A minibinder against a Geminicoccus DUF2948 family protein

The starting design is a helical minibinder of 94 residues. It lays its first two helices, and the loop between them, across the strands and adjoining loops of its target, a DUF2948 family protein from Geminicoccus.

Target sequence: MAEKRVRLQATDVEDLAVIAAFLQDARTCVAEMAYDPAAGRFMIAFIRYRREQYRDTTRCEGLTECSSALVVDEVAKVRYRGIDETARLAELNLLTIATEPAPGTDLFVDLVFAGQGTIRLQVPAVRAKLDDFSDPVPCQISPCDHFNAA

Starting design: SSLSPEERENLQRAVELAAEFAEAARSAAAAPDDPNPLFGRPGEVFYERLYRDALGGDPELEEAFAEMFTEYAINERGWTEEQVEETLRLVFDR

Predicted complex (target, then binder):
């Protein structure tokens, strides 16, 4: 069977947690982020590990990676901290996506990066998607190997 | 056409992403009162990655992308021909 590209939608916090698991340790940079304030659309491209190819998600031999886009809709405001916006090509590693209550019935959706960087999206509800846009390739650096390489 | 249905579906996803990124960059550039320093033009890294990863230097995929993008952007998103050419230049000028 041809390997299936991931195409996920999220309409609640639980769905978003699934997307966050698919994006664990994914790599990006500032130059790959976009926000359309007129459409309320936040977009970010990642290189993500395809851990779902194994039942044991800690398994690394033969692990592949692919390009994937996260799109979050109805984003009323984007704030950030701990990110040097002038270092547009510096690598950022996503640790997780967290949610917190915001004023009224809104939610904060936080993209939490290694090294204390955070992007905070304010939304009235979770509406997001994750779309792979490349075929898988062997990982450039395995997440299991970074302990050995250090 | 020689593209499989899967290849065409994958290209359509890439076409939509490229259009959405380009619109976001134009929208951010047009917001003079409160520019967010994190955003601006879509980074050339995104278009380089889209070109490399979605098209892979395959002339058949490149031709299909350009045709599908032009039709989508004009007919579905109401772009001008100038907007289409600008975005295609960002994708293909490597």
């Amino acid at each position: 069977m041809a390997e299936k590209r991931v195409r996920l939608q999220a309409t609640d916090v639980e769905d978003l947690a699934v997307i966050a698991a698919f994006l664990q340790d994914a790599r990006t940079c500032v130059a790959e982020m976009a926000y359309d304030p007129a459409a309320g659309r936040f977009m970010i491209a990642f290189i993500r590990y395809r851990r779902e190819q194994y039942r044991d998600t800690t398994r690394c031999e033969g692990l592949t990676e692919c390009s994937s886009a996260l799109v979050v809709d109805e984003v009323a405001k984007v704030r950030y901290r701990g990110i040097d916006e002038t270092a547009r090509l510096a690598e950022l590693n996503l640790l997780t996506i967290a949610t917190e209550p915001a004023p009224g019935t809104d939610l904060f959706v936080d993209l939490v990066f290694a090294g204390q960087g955070t992007i905070r999206l304010q939304v009235p509800a979770v509406r997001a998607k994750l779309d792979d846009f490349s075929d898988p390739v062997p990982c450039q650096i395995s997440p299991c190997d970074h302990f050995n390489a250090a | 056409s020689s593209l499989s249905p899967e290849e065409r579906e994958n290209l359509q996803r890439a076409v939509e992403l490229a259009a959405e990124f380009a619109e976001a960059a134009r929208s951010a550039a047009a917001a003079p009162d409160d520019p967010n320093p994190l955003f601006g033009r879509p980074g050339e890294v995104f278009y380089e990655r889209l070109y490399r990863d979605a098209l892979g230097g395959d002339p058949e995929l490149e031709e299909a992308f350009a045709e599908m993008f032009t039709e989508y952007a004009i007919n579905e998103r109401g772009w001008t021909e100038e907007q289409v050419e600008e975005t295609l230049r960002l994708v293909f000028d490597r």

On binder helix 1, Leu17 rests on the target's Ala69 and Phe133, and Phe21 on the target's Ala34 and Met43. The binder loop sets Leu38 and Phe39 against a largely hydrophobic patch that includes target Val30, Phe42, Val78 and Tyr80. From helix 2, Arg49 forms a salt bridge with target Glu32. All structures and effects on binding described here are computed predictions, not measurements. Each trial is made from the best design so far, called the reference, and compared with it.

1. E9K with G43F ranks worse than the starting design. On helix 1, Glu9 forms a salt bridge with target Arg7, whereas the positive Lys9 finds no lasting partner. In the binder loop, Phe43 lies against target Met33 and Ala34, but the glycine's backbone hydrogen bond to target Ala31 is gone. Either loss could explain the result.

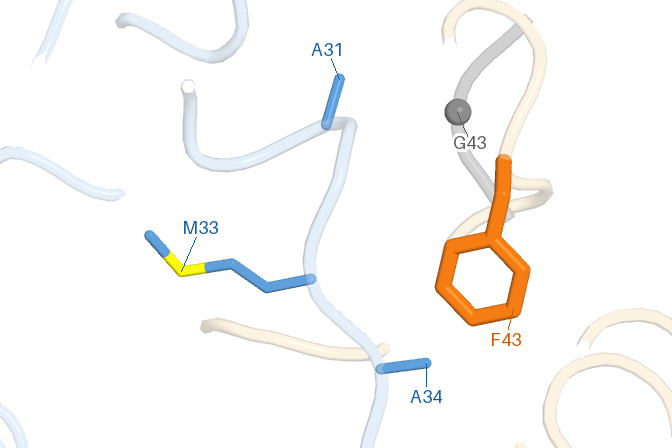
G43F beside target Ala31, Met33 and Ala34, with the old side chain in gray, the new one in orange and target residues in blue. These views use one predicted model apiece and draw its polar contacts as dashes; the discussion ignores those that don't recur across predictions.

2. D53H ranks about the same, and the reference stays. Asp53 on helix 2 hydrogen-bonds to target Ser67 and touches Ser134, while histidine only grazes target Ser134 and Asp135. The hydrogen bond therefore seems dispensable in this design.

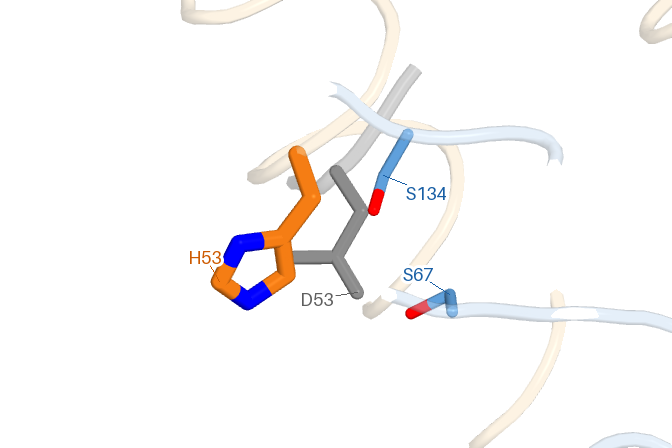
D53H with target Ser67 and Ser134.

3. R13M leaves the ranking essentially unchanged and is not kept. Arg13 on helix 1 lies against target Arg7 and near Lys129, both also positive. Methionine removes that crowding of like charges and rests on target Asp131, with no evident net benefit.

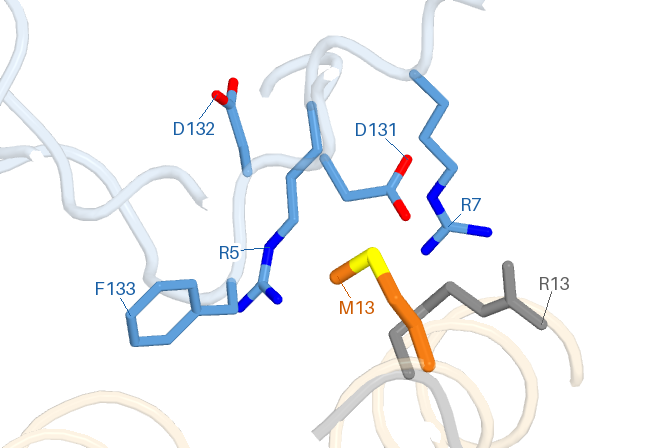
R13M among target Arg5, Arg7, Asp131 and Phe133.

4. With F21V and A24F, the design is predicted to bind far worse. Val21 on helix 1 hardly reaches target Met43 and gives up the phenylalanine's contact with target Ala34. Phe24 meets the same target residues as alanine, Ala34 and Asp36, while binder Ser27 loses its packing against the latter. Too little bulk at 21, too much at 24, or both may be responsible.

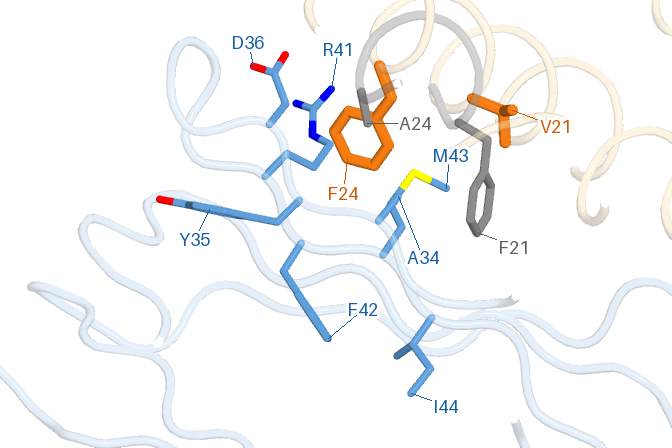
F21V and A24F with target Ala34, Asp36, Met43 and their neighbours.

5. E85R ranks better and becomes the reference. This binder position is on helix 4, and neither glutamate nor arginine keeps a contact with the target. Elsewhere, binder Leu38 gains a backbone hydrogen bond to target Arg88 and binder Pro42 meets target Ala34, while binder Phe46 leaves target Ala45. The charge reversal may act indirectly, as no contact of its own explains the gain.

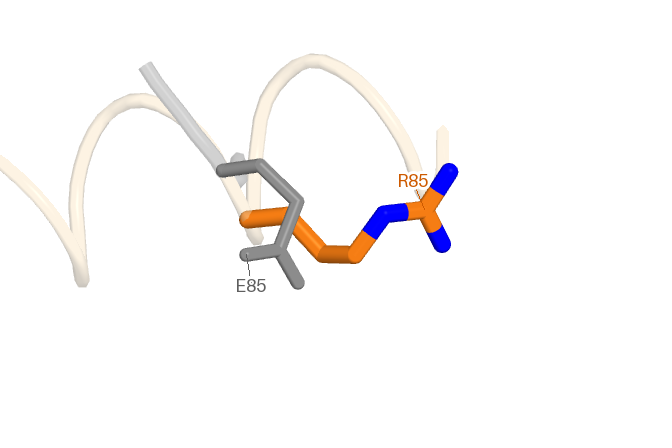
E85R on the binder, with no target residue close enough to draw.

6. F21W, N36D and V45A together are predicted to bind better, and all three are carried forward. On helix 1, the larger Trp21 keeps target Met43 and trades Ala34 for Ile44 and Ala69. In the binder loop, Asp36 loses the asparagine's hydrogen bond to the backbone of target Val78. On helix 2, Ala45 gives up the valine's contact with target Glu32, but both it and Glu44 now make backbone-to-backbone hydrogen bonds with target Ala31. Binder Gly43 pairs likewise with target Met33, and binder Arg41 gains a backbone hydrogen bond to target Arg88. The broader ring and the added backbone pairing are both plausible causes, and no single substitution can take the credit.

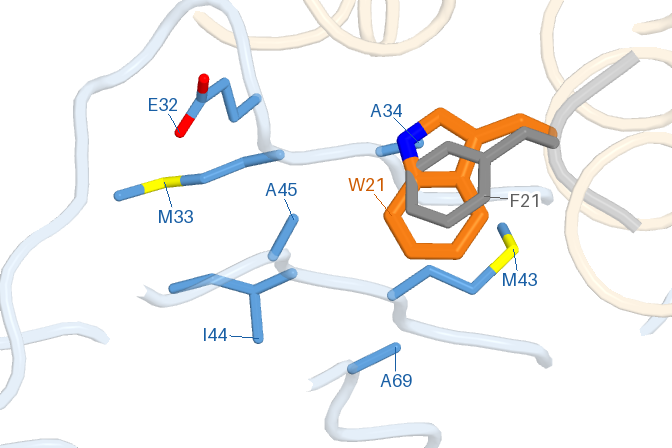
F21W among target Ala34, Met43, Ile44, Ala69 and nearby residues.

7. A14M ranks worse than the new reference. Ala14 on helix 1 has no lasting target contact, and methionine only brushes target Arg5 and Phe133. Meanwhile, binder Ala45 loses its backbone bond to target Ala31, and binder Leu50 comes off target Phe133. The longer side chain may disturb how helix 2 sits.

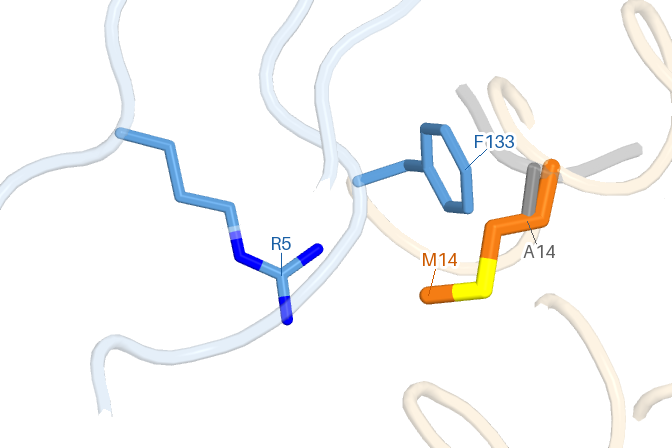
A14M near target Arg5 and Phe133.

8. The combination of P37Q, R41P and G43A ranks worse. In the binder loop, Gln37 loses the proline's packing against target Glu85. Pro41 lacks the arginine's backbone hydrogen bond to target Arg88, and Ala43 lacks the glycine's to target Met33. Both of these replacements restrict the backbone, so the loop may no longer adopt a shape that fits.

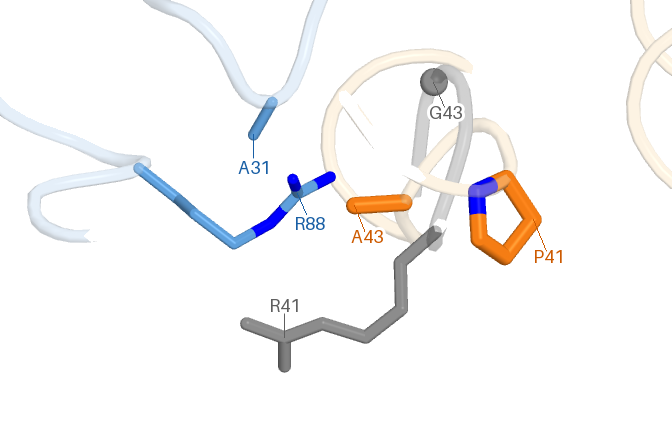
G43A and R41P near target Ala31 and Arg88, with the old binder laid onto the new pose.

9. R41E with D53L is predicted to bind far worse. Glu41 in the binder loop might be expected to attract target Arg88, yet it scarcely touches it and loses the backbone hydrogen bond. Leu53 on helix 2 keeps target Ser134 but cannot hydrogen-bond through its side chain to target Ser67. Binder residues 43 to 45 also lose their backbone pairing with the target. Since D53H sheds the Ser67 bond at no clear cost, the disturbed loop is the likelier explanation, though neither substitution is tested alone.

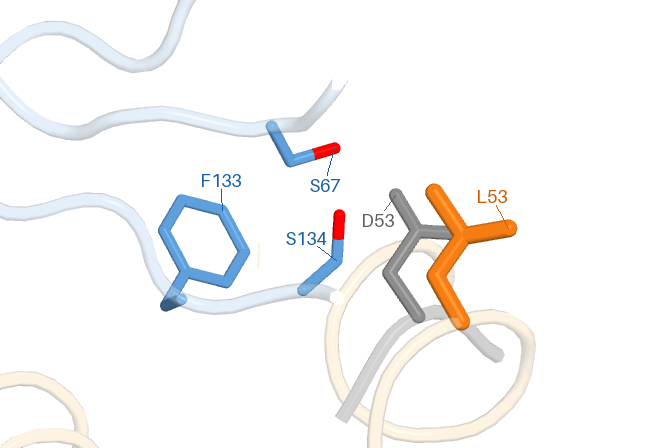
D53L with target Ser67, Phe133 and Ser134.

10. N10W, E23Q and A24V give a design that ranks far worse. All lie on helix 1. Trp10 keeps target Arg5 and adds Met1, while Gln23 loses the salt bridge that Glu23 now makes with target Arg41. Where alanine touches only target Asp36, Val24 also presses on Ala34, Tyr35, Arg41 and Met43. Binder Trp21 shifts off target Ile44 and Ala69, and binder Gly43 loses its backbone bond, suggesting that added bulk displaces more useful contacts.

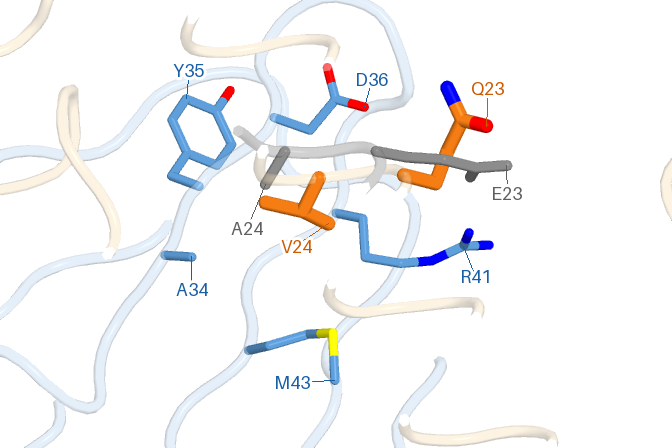
A24V and E23Q with target Ala34, Tyr35, Asp36, Arg41 and Met43.

11. E20Q with E23V ranks about level with the reference and is not adopted. On helix 1, Gln20 still rests on target Arg41, and Val23 only skims target Asp36. The glutamates' salt bridges, from 20 to target Lys129 and from 23 to target Arg41, both disappear. They may be worth little, or their loss may be offset by removing a negative charge near target Asp36.

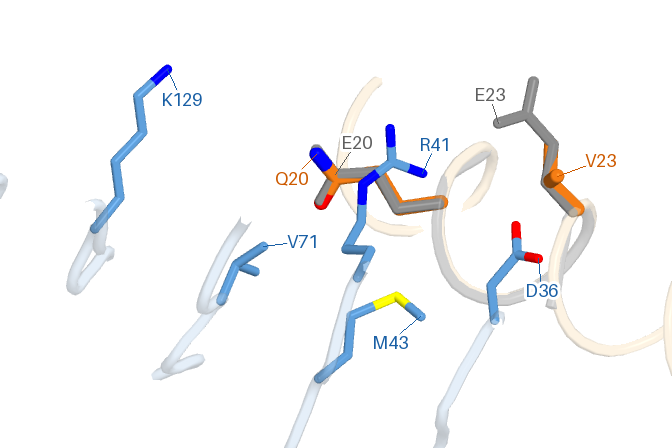
E20Q and E23V with target Asp36, Arg41, Met43, Val71 and Lys129.

12. With A54L, predicted binding is worse. Binder Ala54 on helix 2 makes only glancing contact with target Phe133, and leucine adds just a light touch on target Arg5. Binder Phe46 and Asp53 lose their packing against target Ala45 and Ser67, respectively. As at position 14, a larger residue near target Phe133 appears to unsettle helix 2.

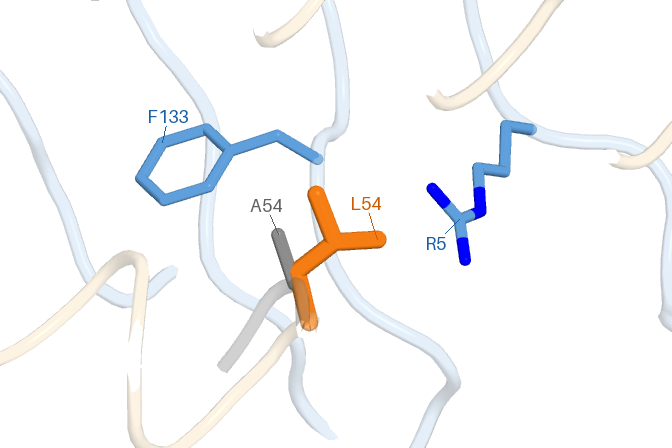
A54L near target Arg5 and Phe133.

13. S27A, L38V and E44K together rank far worse. Ala27 on helix 1 lacks the hydroxyl that hydrogen-bonds to target Asp36. In the loop, Val38 keeps the leucine's partners, target Val30, Tyr80, Glu85 and Arg88. On helix 2, Lys44 loses both the glutamate's salt bridge with target Arg88 and its backbone bond to target Ala31, and neighbouring Gly43 comes unpaired too. The charge reversal looks the most disruptive, but the trial does not isolate it.

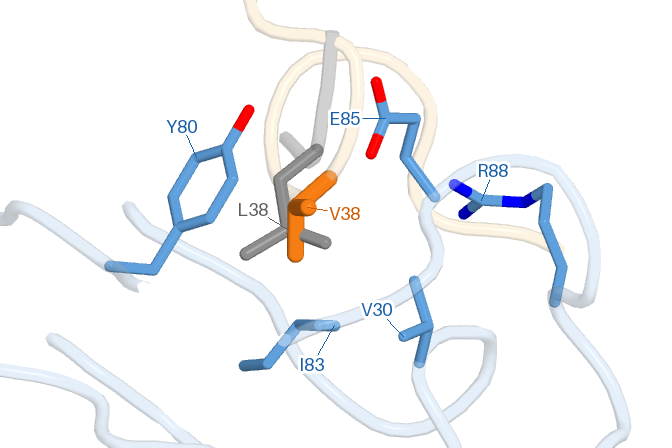
L38V among target Val30, Tyr80, Ile83, Glu85 and Arg88.

14. E20L with Y47F is predicted to bind better, and the pair enters the reference. Leu20 on helix 1 gives up the salt bridge with target Lys129, keeps target Arg41 and adds Met43 and Val71. Position 47 on helix 2 holds no stable target contact as either tyrosine or phenylalanine. Leucine covering a hydrophobic patch is the likelier cause, although Phe47 could help within the binder.

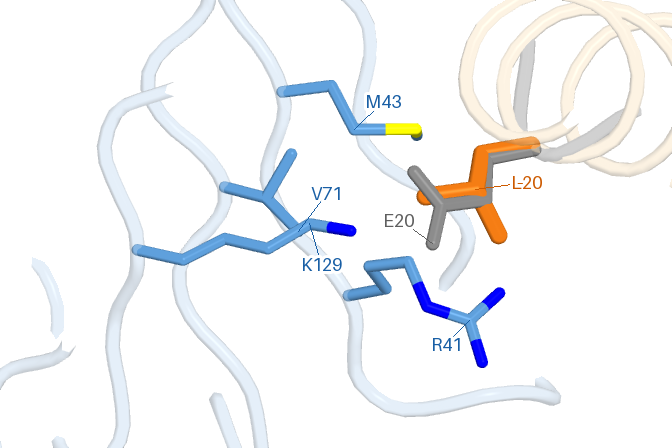
E20L with target Arg41, Met43, Val71 and Lys129.

15. A design carrying L20E, G43V and E44F ranks worse. Glu20 on helix 1 regains the salt bridge with target Lys129 at the expense of packing against Met43 and Val71. Where the binder loop enters helix 2, Val43 loses the backbone bond to target Met33, and Phe44 holds neither target Ala31 nor Arg88. Binder Ala45 also loses its backbone bond, so either region may contribute to the decline.

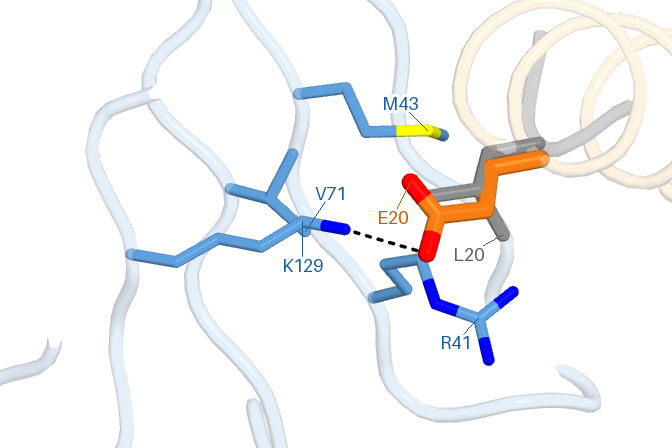
L20E with target Arg41, Met43, Val71 and Lys129.

16. A45T makes no clear difference to the ranking, and alanine is retained. Near the start of helix 2, threonine still touches target Ala31 and hydrogen-bonds to its backbone, and it adds a hydrogen bond to target Glu32. Binder Arg49, however, loses its packing against target Glu32 and Ile47, so gains and losses may cancel.

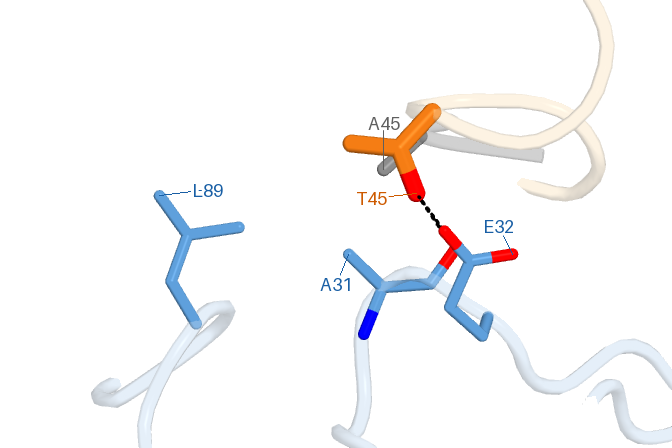
A45T with target Ala31, Glu32 and Leu89.

The best design overall comes from trial 14 and carries E20L, F21W, N36D, V45A, Y47F and E85R. It ranks far better than the starting design, and its interface is predicted with confidence.

Final design: SSLSPEERENLQRAVELAALWAEAARSAAAAPDDPDPLFGRPGEAFFERLYRDALGGDPELEEAFAEMFTEYAINERGWTEEQVRETLRLVFDR

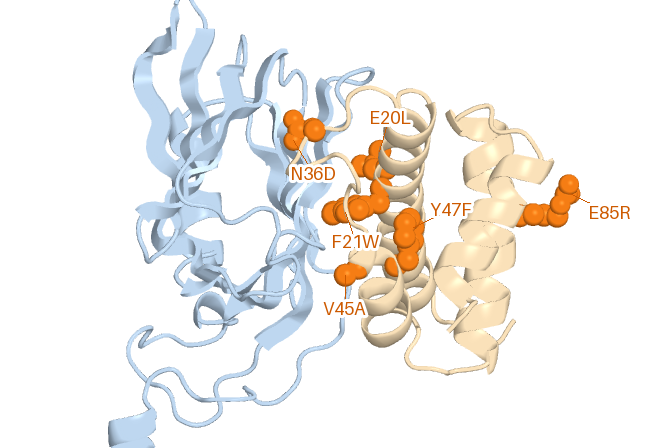
The whole final complex, with the target in pale blue, the binder in pale orange and side chains that differ from the start as orange spheres.

Against this target, the predictions favor a hydrophobic face on helix 1, with Leu17, Leu20 and a large aromatic, Trp21, covering target Met43, Ile44, Ala69, Val71 and Phe133. Binder Leu38 and Phe39 cover the patch around target Val30, Val78 and Tyr80, while binder Phe46, Arg49 and Leu50 gather on target Phe133. Of these, positions 17, 39, 46, 49 and 50 are never varied, so their roles are inferred from contacts alone.

The predictions also favor backbone pairing of binder residues 43 to 45 with target Ala31 and Met33. That goes with glycine at 43, a small residue such as alanine or threonine at 45, and binder Arg41 and Glu44 engaging target Arg88. The salt bridges from binder positions 20 and 23 and the hydrogen bond from 53 appear to matter less.

The changes to avoid are added bulk at binder Ala14 and Ala54, and probably at Ala24, along with shrinking the aromatic at 21 or replacing Arg41, Gly43 or Glu44. Only the first two are tested singly, but every trial containing one of these changes is predicted to bind worse.